Antibody Fv design against a Streptomyces peptidase inhibitor family I36 protein

The binder covers a patch of strands and adjoining loops on a Streptomyces peptidase inhibitor family I36 protein. The patch mixes aromatic and aliphatic side chains with exposed backbone, a lysine and an arginine. None of these binders has been made or tested, and all structures and binding effects are predictions.

Target: MRRAVHIKAAATALAGAAAFCLLKPAPAVASTAYGCDWPKVCFYLTGDDWSRRAPTAGYEDITRHFQELGPRSKGADWVFNSRNDDRALIRYTFGGRTGEVCLGPNKSLSLGAHTTVTHIKIEDSRAC

Starting design: VH: QVQLVQSGAEVKKPGSSVKVSCKASGYTSDNHFINWVRQAPGQGLEWMGRVNDDGSLRDYAEKFKKRVTITADKSTSTAYMELSSLRSEDTAVYYCARGINLEGELDYWGQGTLVTVSS VL: EIVLTQSPDFQSVTPKEKVTITCSANSAVEYMYWYQQKPDQSPKLWVHGTSKLASGVPSRFSGSGSGTDFTLTINSLEAEDAATYYCHHSESFPWTFGGGTKVEIK

The two are predicted to dock like this:
């Protein structure tokens, strides 16, 4: 029986190189906060997922257009942007209306029980 | 325990400005919102705008947009509301209130700051 | 701008009787919120998401409604329930409140 797994990004720094390099400085390790590895924007379907630091999806591509969220991110209760220099635009619905919010670098956002996030666009700009 | 503590009452002359502070404690303020709502004597509640924890997100009611500036200082967990060109109609109790998400329910309120505008 | 019209403006009600407060919107609203305010106090979140009682709110309160018509009900009025009640929406900016319904004990 296959276990359900989170969507994994391949952008993880290679820690193995440091183990083989005697007296050399280790490569810089990507930061991790709330279980979200740099450079992802991580989604947490429930408050329990957030409390356990267990993202249910992550996105890392800078795109020209909004990407529709998949089933492990759509309707998430929390979002965290682990990026240091890039903002994430988040599209959502609430009360039958569509809205948009900008989530700056290293910021989290609680969305609310009746808010459904639907799309993301990561942009090469830090300022909201 | 969540608390929002506001600055004290002020008496102002028409044409001047007032800046009210709201210091939050008892929770992490990461991207929580502070909303400003006023209540004229004997009247109902009027939403003015909101700001997140570091001031990067701000929304204003169109009625106030030209006269109000809402800011935040993350290092002190304090939000500010400045209302300029004061008129006697601006006499009210000004409340700050916390919103923890995008939906805008206001779960904790400050004690209110009476601003009196008179000649 | 969405306008919320509360009715009645004022009720004087005998203890233990039912109180019904209505809130009508001039266009559809998905969720309604209610606040209780006692004299010289800050408002308190009372009902969120139309029907969910805030922490500490007695079960004699209930919220209901959809579309343009929403109701706050107190099934058996207690002395401590004397207050002004405001409905509130966050459907779109600006967020607005109803005009309030003052409930008094008679």
């Amino acid at each position: 029986m296959r276990r359900a797994v989170h969507i994994k990004a391949a952008a993880t720094a290679l820690a193995g190189a440091a183990a083989f390099c005697l007296l050399k400085p280790a490569p810089a390790v990507a930061s991790t906060a709330y279980g979200c590895d740099w450079p992802k924007v991580c989604f947490y379907l429930t408050g329990d997922d957030w409390s356990r630091r267990a993202p249910t999806a992550g996105y890392e591509d800078i795109t020209r257009h909004f990407q529709e969220l998949g089933p492990r991110s759509k309707g998430a209760d929390w979002v965290f942007n682990s990026r240091n220099d890039d903002r994430a635009l988040i599209r959502y619905t609430f009360g039958g209306r569509t809205g948009e919010v900008c989530l700056g670098p290293n910021k989290s956002l609680s969305l609310g029980a009746h808010t459904t996030v639907t799309h993301i666009k990561i942009e090469d700009s830090r300022a909201c | 325990q969540v608390q929002l503590v506001q600055s004290g009452a002020e008496v102002k002359k028409p044409g001047s400005s007032v800046k009210v502070s709201c210091k939050a404690s008892g929770y992490t303020s990461d991207n929580h919102f502070i909303n400003w709502v006023r209540q004229a004597p004997g009247q109902g509640l009027e939403w003015m705008g909101r700001v997140n924890d570091d001031g990067s997100l701000r929304d204003y009611a169109e009625k106030f947009k030209k006269r109000v500036t809402i800011t935040a200082d993350k290092s002190t967990s304090t939000a500010y509301m400045e209302l300029s060109s004061l008129r006697s109609e601006d006499t009210a109790v000004y409340y700050c209130a916390r919103g923890i998400n995008l939906e805008g329910e206001l779960d904790y309120w400050g004690q209110g700051t009476l601003v009196t505008v008179s000649s | 701008e969405i306008v919320l019209t509360q009715s009645p403006d004022f009720q004087s009600v005998t203890p233990k009787e039912k109180v019904t407060i209505t809130c009508s919107a001039n266009s559809a609203v998905e969720y309604m919120y209610w606040y209780q305010q006692k004299p010289d106090q800050s408002p308190k979140l009372w009902v969120h998401g139309t029907s969910k009682l805030a922490s500490g709110v007695p079960s004699r309160f209930s919220g209901s409604g959809s579309g343009t018509d929403f109701t706050l009900t107190i099934n058996s009025l207690e002395a401590e329930d004397a207050a002004t009640y405001y409905c509130h929406h966050s459907e779109s900016f600006p967020w607005t409140f109803g005009g309030g319904t003052k409930v008094e004990i008679k």

Numbering is sequential along each chain, not by an antibody scheme. Each variant is built on the best design so far, called the working design.

The first variant combines heavy-chain I100T and N101D with light-chain E30D and E91Y. Heavy-chain Ile100 grazes target Ser110, and heavy-chain Asn101 lies against target Ser110, Leu111 and Gly112. Both light-chain glutamates touch target Gly95, and the backbone of light-chain Glu91 hydrogen-bonds to target Arg97. Should these changes be adopted, the target is predicted to be held far more weakly. No reliable bound structure emerges to show why, and the starting design stays.

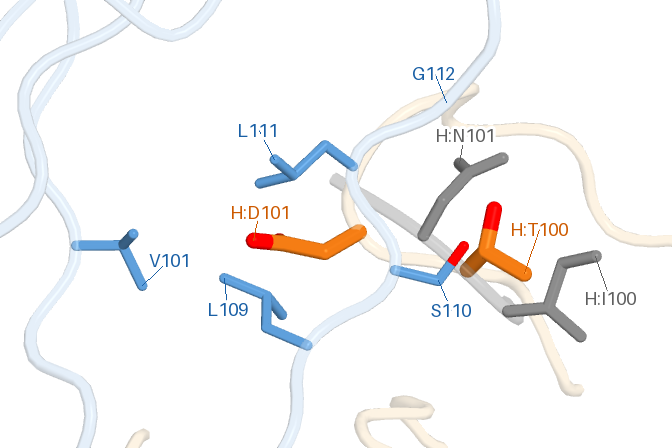
Heavy-chain N101D and I100T are overlaid on the earlier pose near target Ser110, Leu111 and Gly112, with old side chains gray, new ones orange and target residues blue. Only one of the repeated predictions is pictured each time, with dashes for its possible hydrogen bonds; only those that persist from model to model count as bonds in the text.

Next come heavy-chain S29F, I34F and E103D with light-chain E30D. Heavy-chain Ser29 and Ile34 make no lasting contact, and light-chain Glu30 touches target Gly95. Heavy-chain Glu103 rests on target Phe94 and hydrogen-bonds to the target loop from Ala113 to Thr115. This binder is modelled as far looser than the working design and is dropped. Its placement is uncertain, so no single change can be blamed.

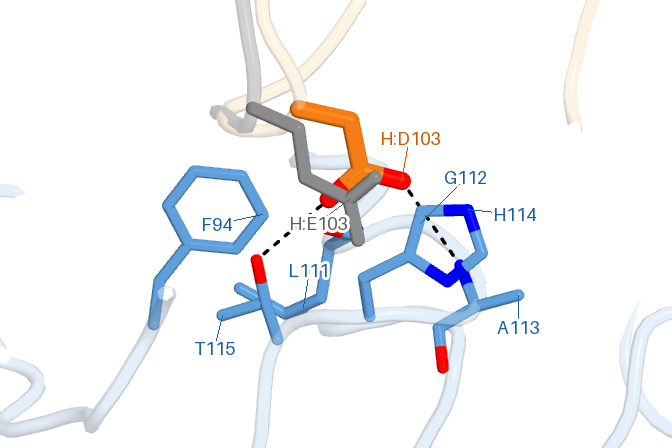
Heavy-chain E103D is shown with target Phe94 and Leu111 through Thr115.

Light-chain S92L and P94Y replace a serine that brushes target Arg97 and a proline with no stable contact. Predicted binding increases, and both changes enter the working design. Light-chain Leu92 now lies against target Tyr92, while light-chain Tyr94 finds no steady partner. Elsewhere, heavy-chain Asn31 meets target Trp78 and light-chain Glu91 meets target Phe94, though each gives up hydrogen bonding. Added packing against aromatic rings may outweigh that loss.

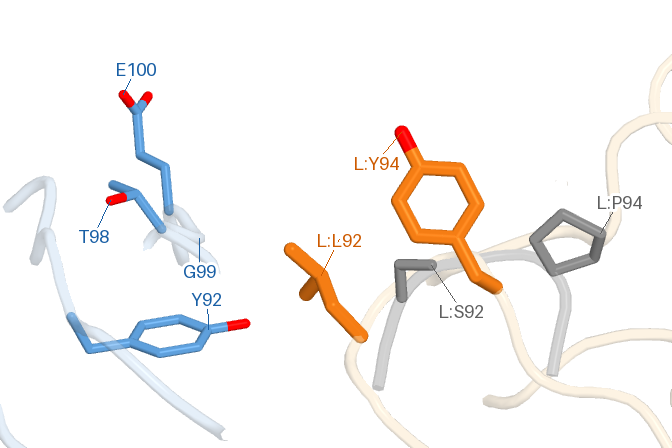
Light-chain S92L and P94Y are shown near target Tyr92 and Thr98 through Glu100, with the old binder overlaid on the new pose.

Heavy-chain D54N, G55I and I100L are tried with light-chain E30Y. Heavy-chain Asp54 forms a salt bridge with target Lys107, heavy-chain Gly55 has no steady partner, and heavy-chain Ile100 grazes target Ser110. Light-chain Glu30 hydrogen-bonds to the backbone of target Gly95. The variant's computed affinity rises above that of the working design, and all four changes are kept.

Heavy-chain Ile55 settles onto target Val101, Cys102, Leu103 and Leu109. Heavy-chain Asn54 hydrogen-bonds to the target backbone at Gly104 and Ser108, while heavy-chain Leu100 and light-chain Tyr30 keep their predecessors' neighbors. Covering a hydrophobic patch where glycine offers no side chain plausibly repays the loss of salt bridges to target Lys107, although no change is isolated.

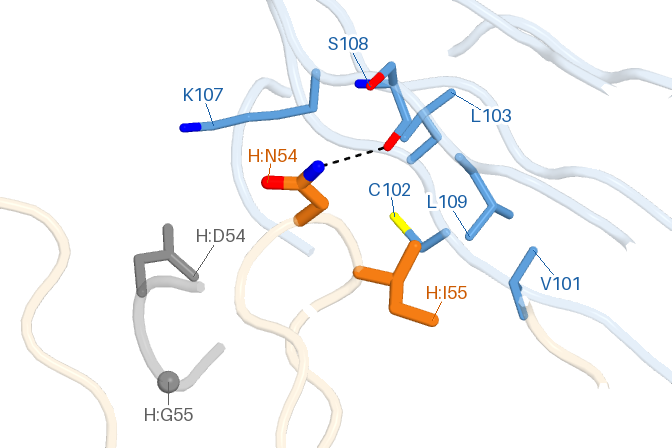
Heavy-chain D54N and G55I are shown with target Val101 through Leu103 and Lys107 through Leu109, with the old binder overlaid on the new pose.

Another variant joins heavy-chain F33K to light-chain Y30R, Y31R and L92G. In that order, the old residues touch the target at Leu109, at Gly95, at Phe94 and His114, and at Tyr92 and Arg97. Binding is predicted to be far weaker than that of the working design, which stands. No dependable pose results. Trading aromatic and aliphatic packing for positive charges and a glycine probably suits this largely nonpolar surface poorly.

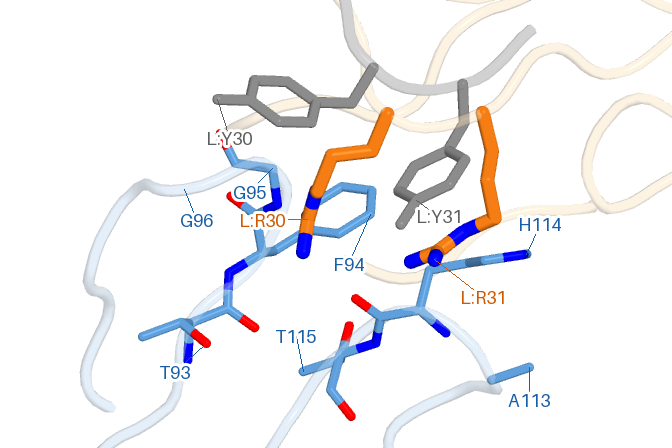
Light-chain Y31R and Y30R are overlaid on the earlier pose near target Phe94, Gly95 and His114.

Heavy-chain F33Y and L102K alter a phenylalanine resting on target Leu109 and a leucine nestled among target Tyr92, Val101 and Leu111. The predicted effect on binding is severely detrimental, and neither change is kept. The binder cannot be placed reliably. Burying a lysine's charge among hydrophobic residues is a likely cost, though the tyrosine's hydroxyl may also matter.

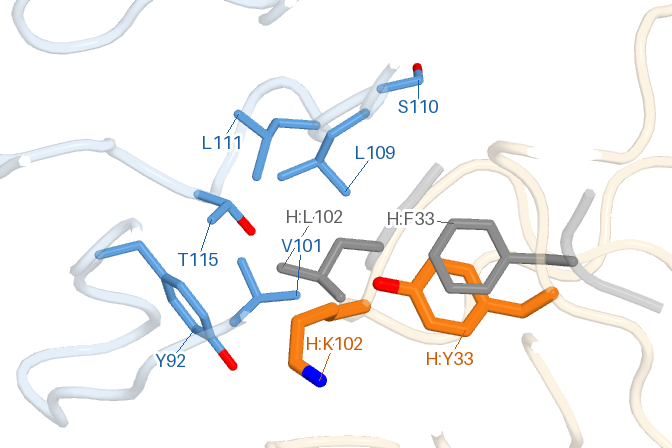
Heavy-chain L102K and F33Y are shown with target Tyr92, Val101, Leu109 and Leu111.

Heavy-chain S29F, E103D and L106I follow. Of the old residues, only the glutamate steadily engages the target, at Phe94 and the loop from Gly112 to Thr115. With these changes adopted, the target is expected to be held far more tightly, and all three are carried forward.

Heavy-chain Asp103 keeps the hydrogen bonds to the backbone of target Ala113, His114 and Thr115. Heavy-chain Asn31 gains hydrogen bonds to target Ser108 and Ser110, and heavy-chain His32 reaches target Trp78. The shorter acid may seat the binder better, or heavy-chain Phe29 may reshape its own loop. S29F and E103D also appear in the second variant, suggesting that its loss comes from heavy-chain I34F, light-chain E30D or the different background.

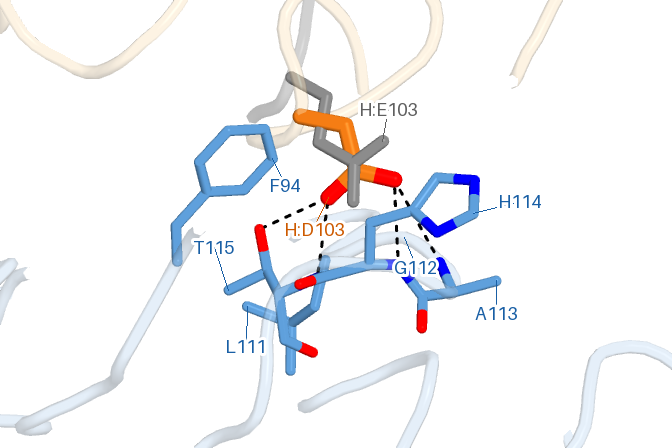
Heavy-chain E103D is shown beside target Phe94, Ala113, His114 and Thr115.

Light-chain V29A, S90G and W95S each shrink a side chain. The serine skims target Phe94, and the other two lack lasting contacts. This binder is modelled as tighter than the working design and replaces it. The new residues hardly reach the target, but light-chain Tyr30 now lies against target Phe94 and Arg97, and the backbone of light-chain Ala28 hydrogen-bonds to that arginine. Light-chain Leu92 loses its packing. The gain seems indirect, perhaps because smaller residues let the loops resettle.

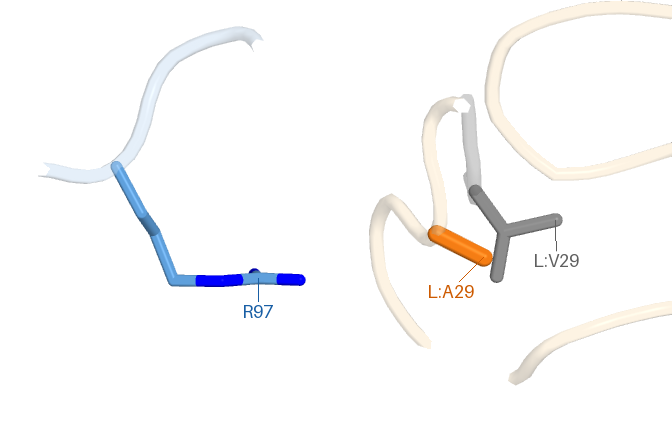
Light-chain V29A is shown with target Arg97.

Heavy-chain S56K and D103N come with light-chain Y31H and G49M. Heavy-chain Ser56 touches target Cys128, and heavy-chain Asp103 grips the target loop around His114. Light-chain Tyr31 contacts target Phe94 and His114, and light-chain Gly49 grazes that histidine. Predicted binding decreases sharply, so the variant is set aside. The pose shifts, heavy-chain Asn103 lacks the hydrogen bond to the backbone of target Thr115, and light-chain His31 leaves target Phe94. A neutral amide may hold backbone NH groups less well than a carboxylate, though the other changes could share the blame.

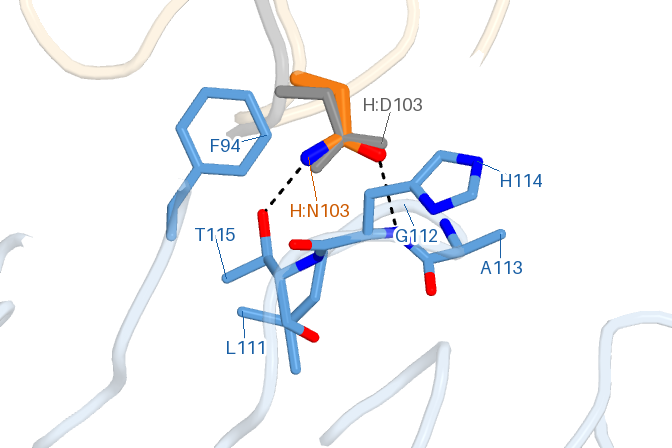
Heavy-chain D103N is shown with target Phe94 and Leu111 through Thr115.

Heavy-chain L102D is combined with light-chain Y31E and E91D. The leucine sits among target Tyr92, Leu109, Leu111 and Thr115, the tyrosine covers target Phe94 and His114, and the glutamate forms a salt bridge with target Arg97. Computed affinity sinks far below that of the working design, which is retained. No trustworthy complex emerges, but placing acids against nonpolar side chains probably costs them their hydration for little return.

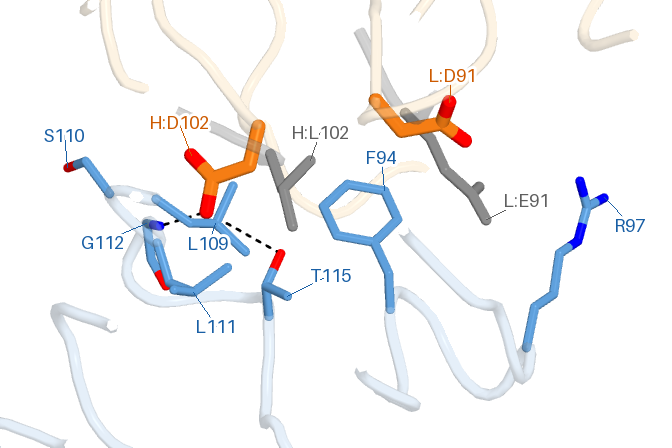
Heavy-chain L102D and light-chain E91D are shown with target Phe94, Arg97, Leu109 and Leu111.

Heavy-chain N54Y accompanies light-chain A28W, Y31I and Y94D. Heavy-chain Asn54 hydrogen-bonds to target Gly104 and Ser108. Light-chain Ala28 and Tyr94 both engage target Arg97, and light-chain Tyr31 covers target Phe94 and His114. This variant's predicted binding is much weaker than that of the working design, and it is discarded. Heavy-chain Tyr54 still touches target Lys107 but loses the hydrogen bonds. Light-chain Trp28 and Asp94 let go of target Arg97, whereas light-chain Ile31 keeps its partners. The lost contacts on both flanks may explain the drop.

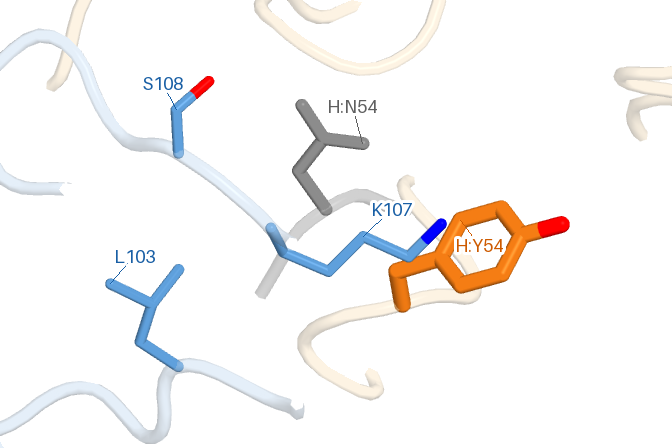
Heavy-chain N54Y is shown with target Leu103, Lys107 and Ser108.

Heavy-chain D103Y and light-chain Y30R replace the aspartate bonded to target Ala113 through Thr115 and the tyrosine lying along target Phe94 through Arg97. The modelled effect on binding is strongly unfavorable, and the working design is unchanged. The variant has no well-defined pose. A bulky ring probably cannot take the small acid's place, and the new arginine may repel target Arg97.

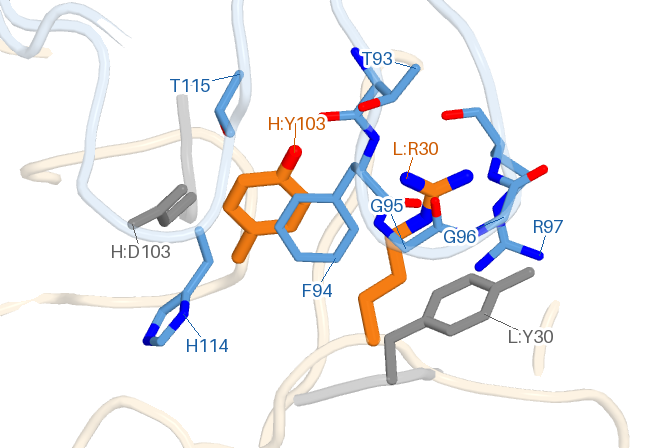
Heavy-chain D103Y and light-chain Y30R are overlaid on the earlier pose near target Phe94, Arg97, His114 and Thr115.

Heavy-chain L102F and D103S are paired with light-chain G49T. The leucine occupies the hydrophobic patch around target Leu111, the aspartate holds the adjoining loop, and the glycine skims target His114. Should these changes be made, the target is predicted to be held far more weakly, so they are left out. No convincing bound arrangement appears. Phenylalanine may be too bulky and serine too short, but their effects cannot be separated from the threonine's.

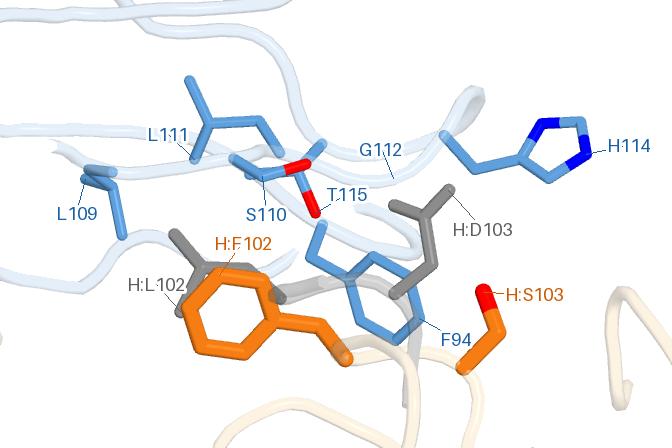
Heavy-chain L102F and D103S are shown with target Phe94, Leu109, Leu111 and His114.

Heavy-chain N54V and D103K change residues that hydrogen-bond to the target backbone, the former at Gly104 and Ser108 and the latter from Ala113 to Thr115. Expected binding decreases greatly, and neither change is adopted. The binder's position is unresolved. Valine has no polar side chain and lysine cannot accept bonds from backbone NH groups, so both anchors are probably weakened.

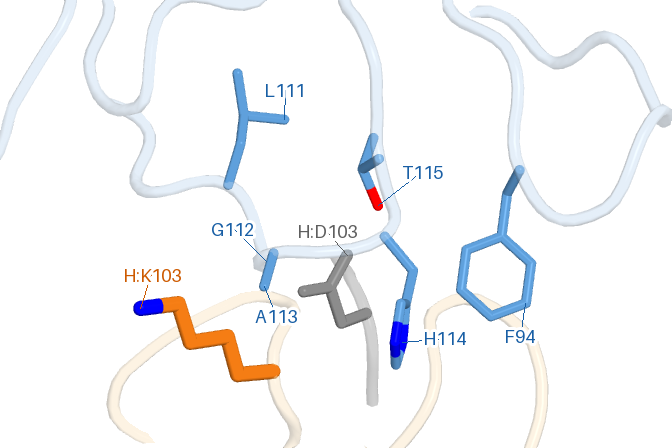
Heavy-chain D103K is shown with target Phe94 and Leu111 through Thr115.

The best design overall carries heavy-chain S29F, D54N, G55I, I100L, E103D and L106I, with light-chain V29A, E30Y, S90G, S92L, P94Y and W95S. It is predicted to bind far better than the starting design, and its interface is modelled with confidence.

Final design: VH: QVQLVQSGAEVKKPGSSVKVSCKASGYTFDNHFINWVRQAPGQGLEWMGRVNDNISLRDYAEKFKKRVTITADKSTSTAYMELSSLRSEDTAVYYCARGLNLDGEIDYWGQGTLVTVSS VL: EIVLTQSPDFQSVTPKEKVTITCSANSAAYYMYWYQQKPDQSPKLWVHGTSKLASGVPSRFSGSGSGTDFTLTINSLEAEDAATYYCHHGELFYSTFGGGTKVEIK

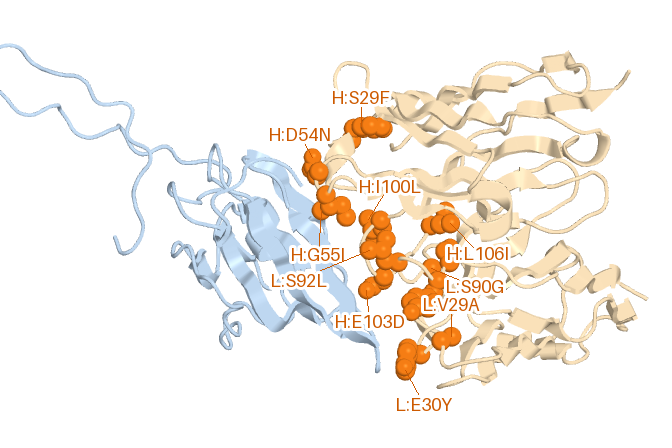
The whole final complex is shown with the target pale blue, the binder pale orange and side chains that differ from the start as orange spheres.

The predictions favor a binder that covers this target's hydrophobic strands and hydrogen-bonds to the backbone beside them. Aliphatic heavy-chain Ile55 and Leu102, with aromatic heavy-chain Phe33, cover the surface around target Val101, Leu109 and Leu111. A small acid, heavy-chain Asp103, suits the target loop from Ala113 to Thr115, while heavy-chain Asn31 and Asn54 supply compact amides near target Ser108. Light-chain Tyr30 and Tyr31 set rings against target Phe94, and light-chain Glu91 pairs with target Arg97.

Because the changes come in groups, each preference is an inference. The predictions disfavor charge or extra bulk at heavy-chain 102, loss of the acid at heavy-chain 103, tyrosine or valine at heavy-chain 54, and charged replacements for light-chain Tyr30 and Tyr31.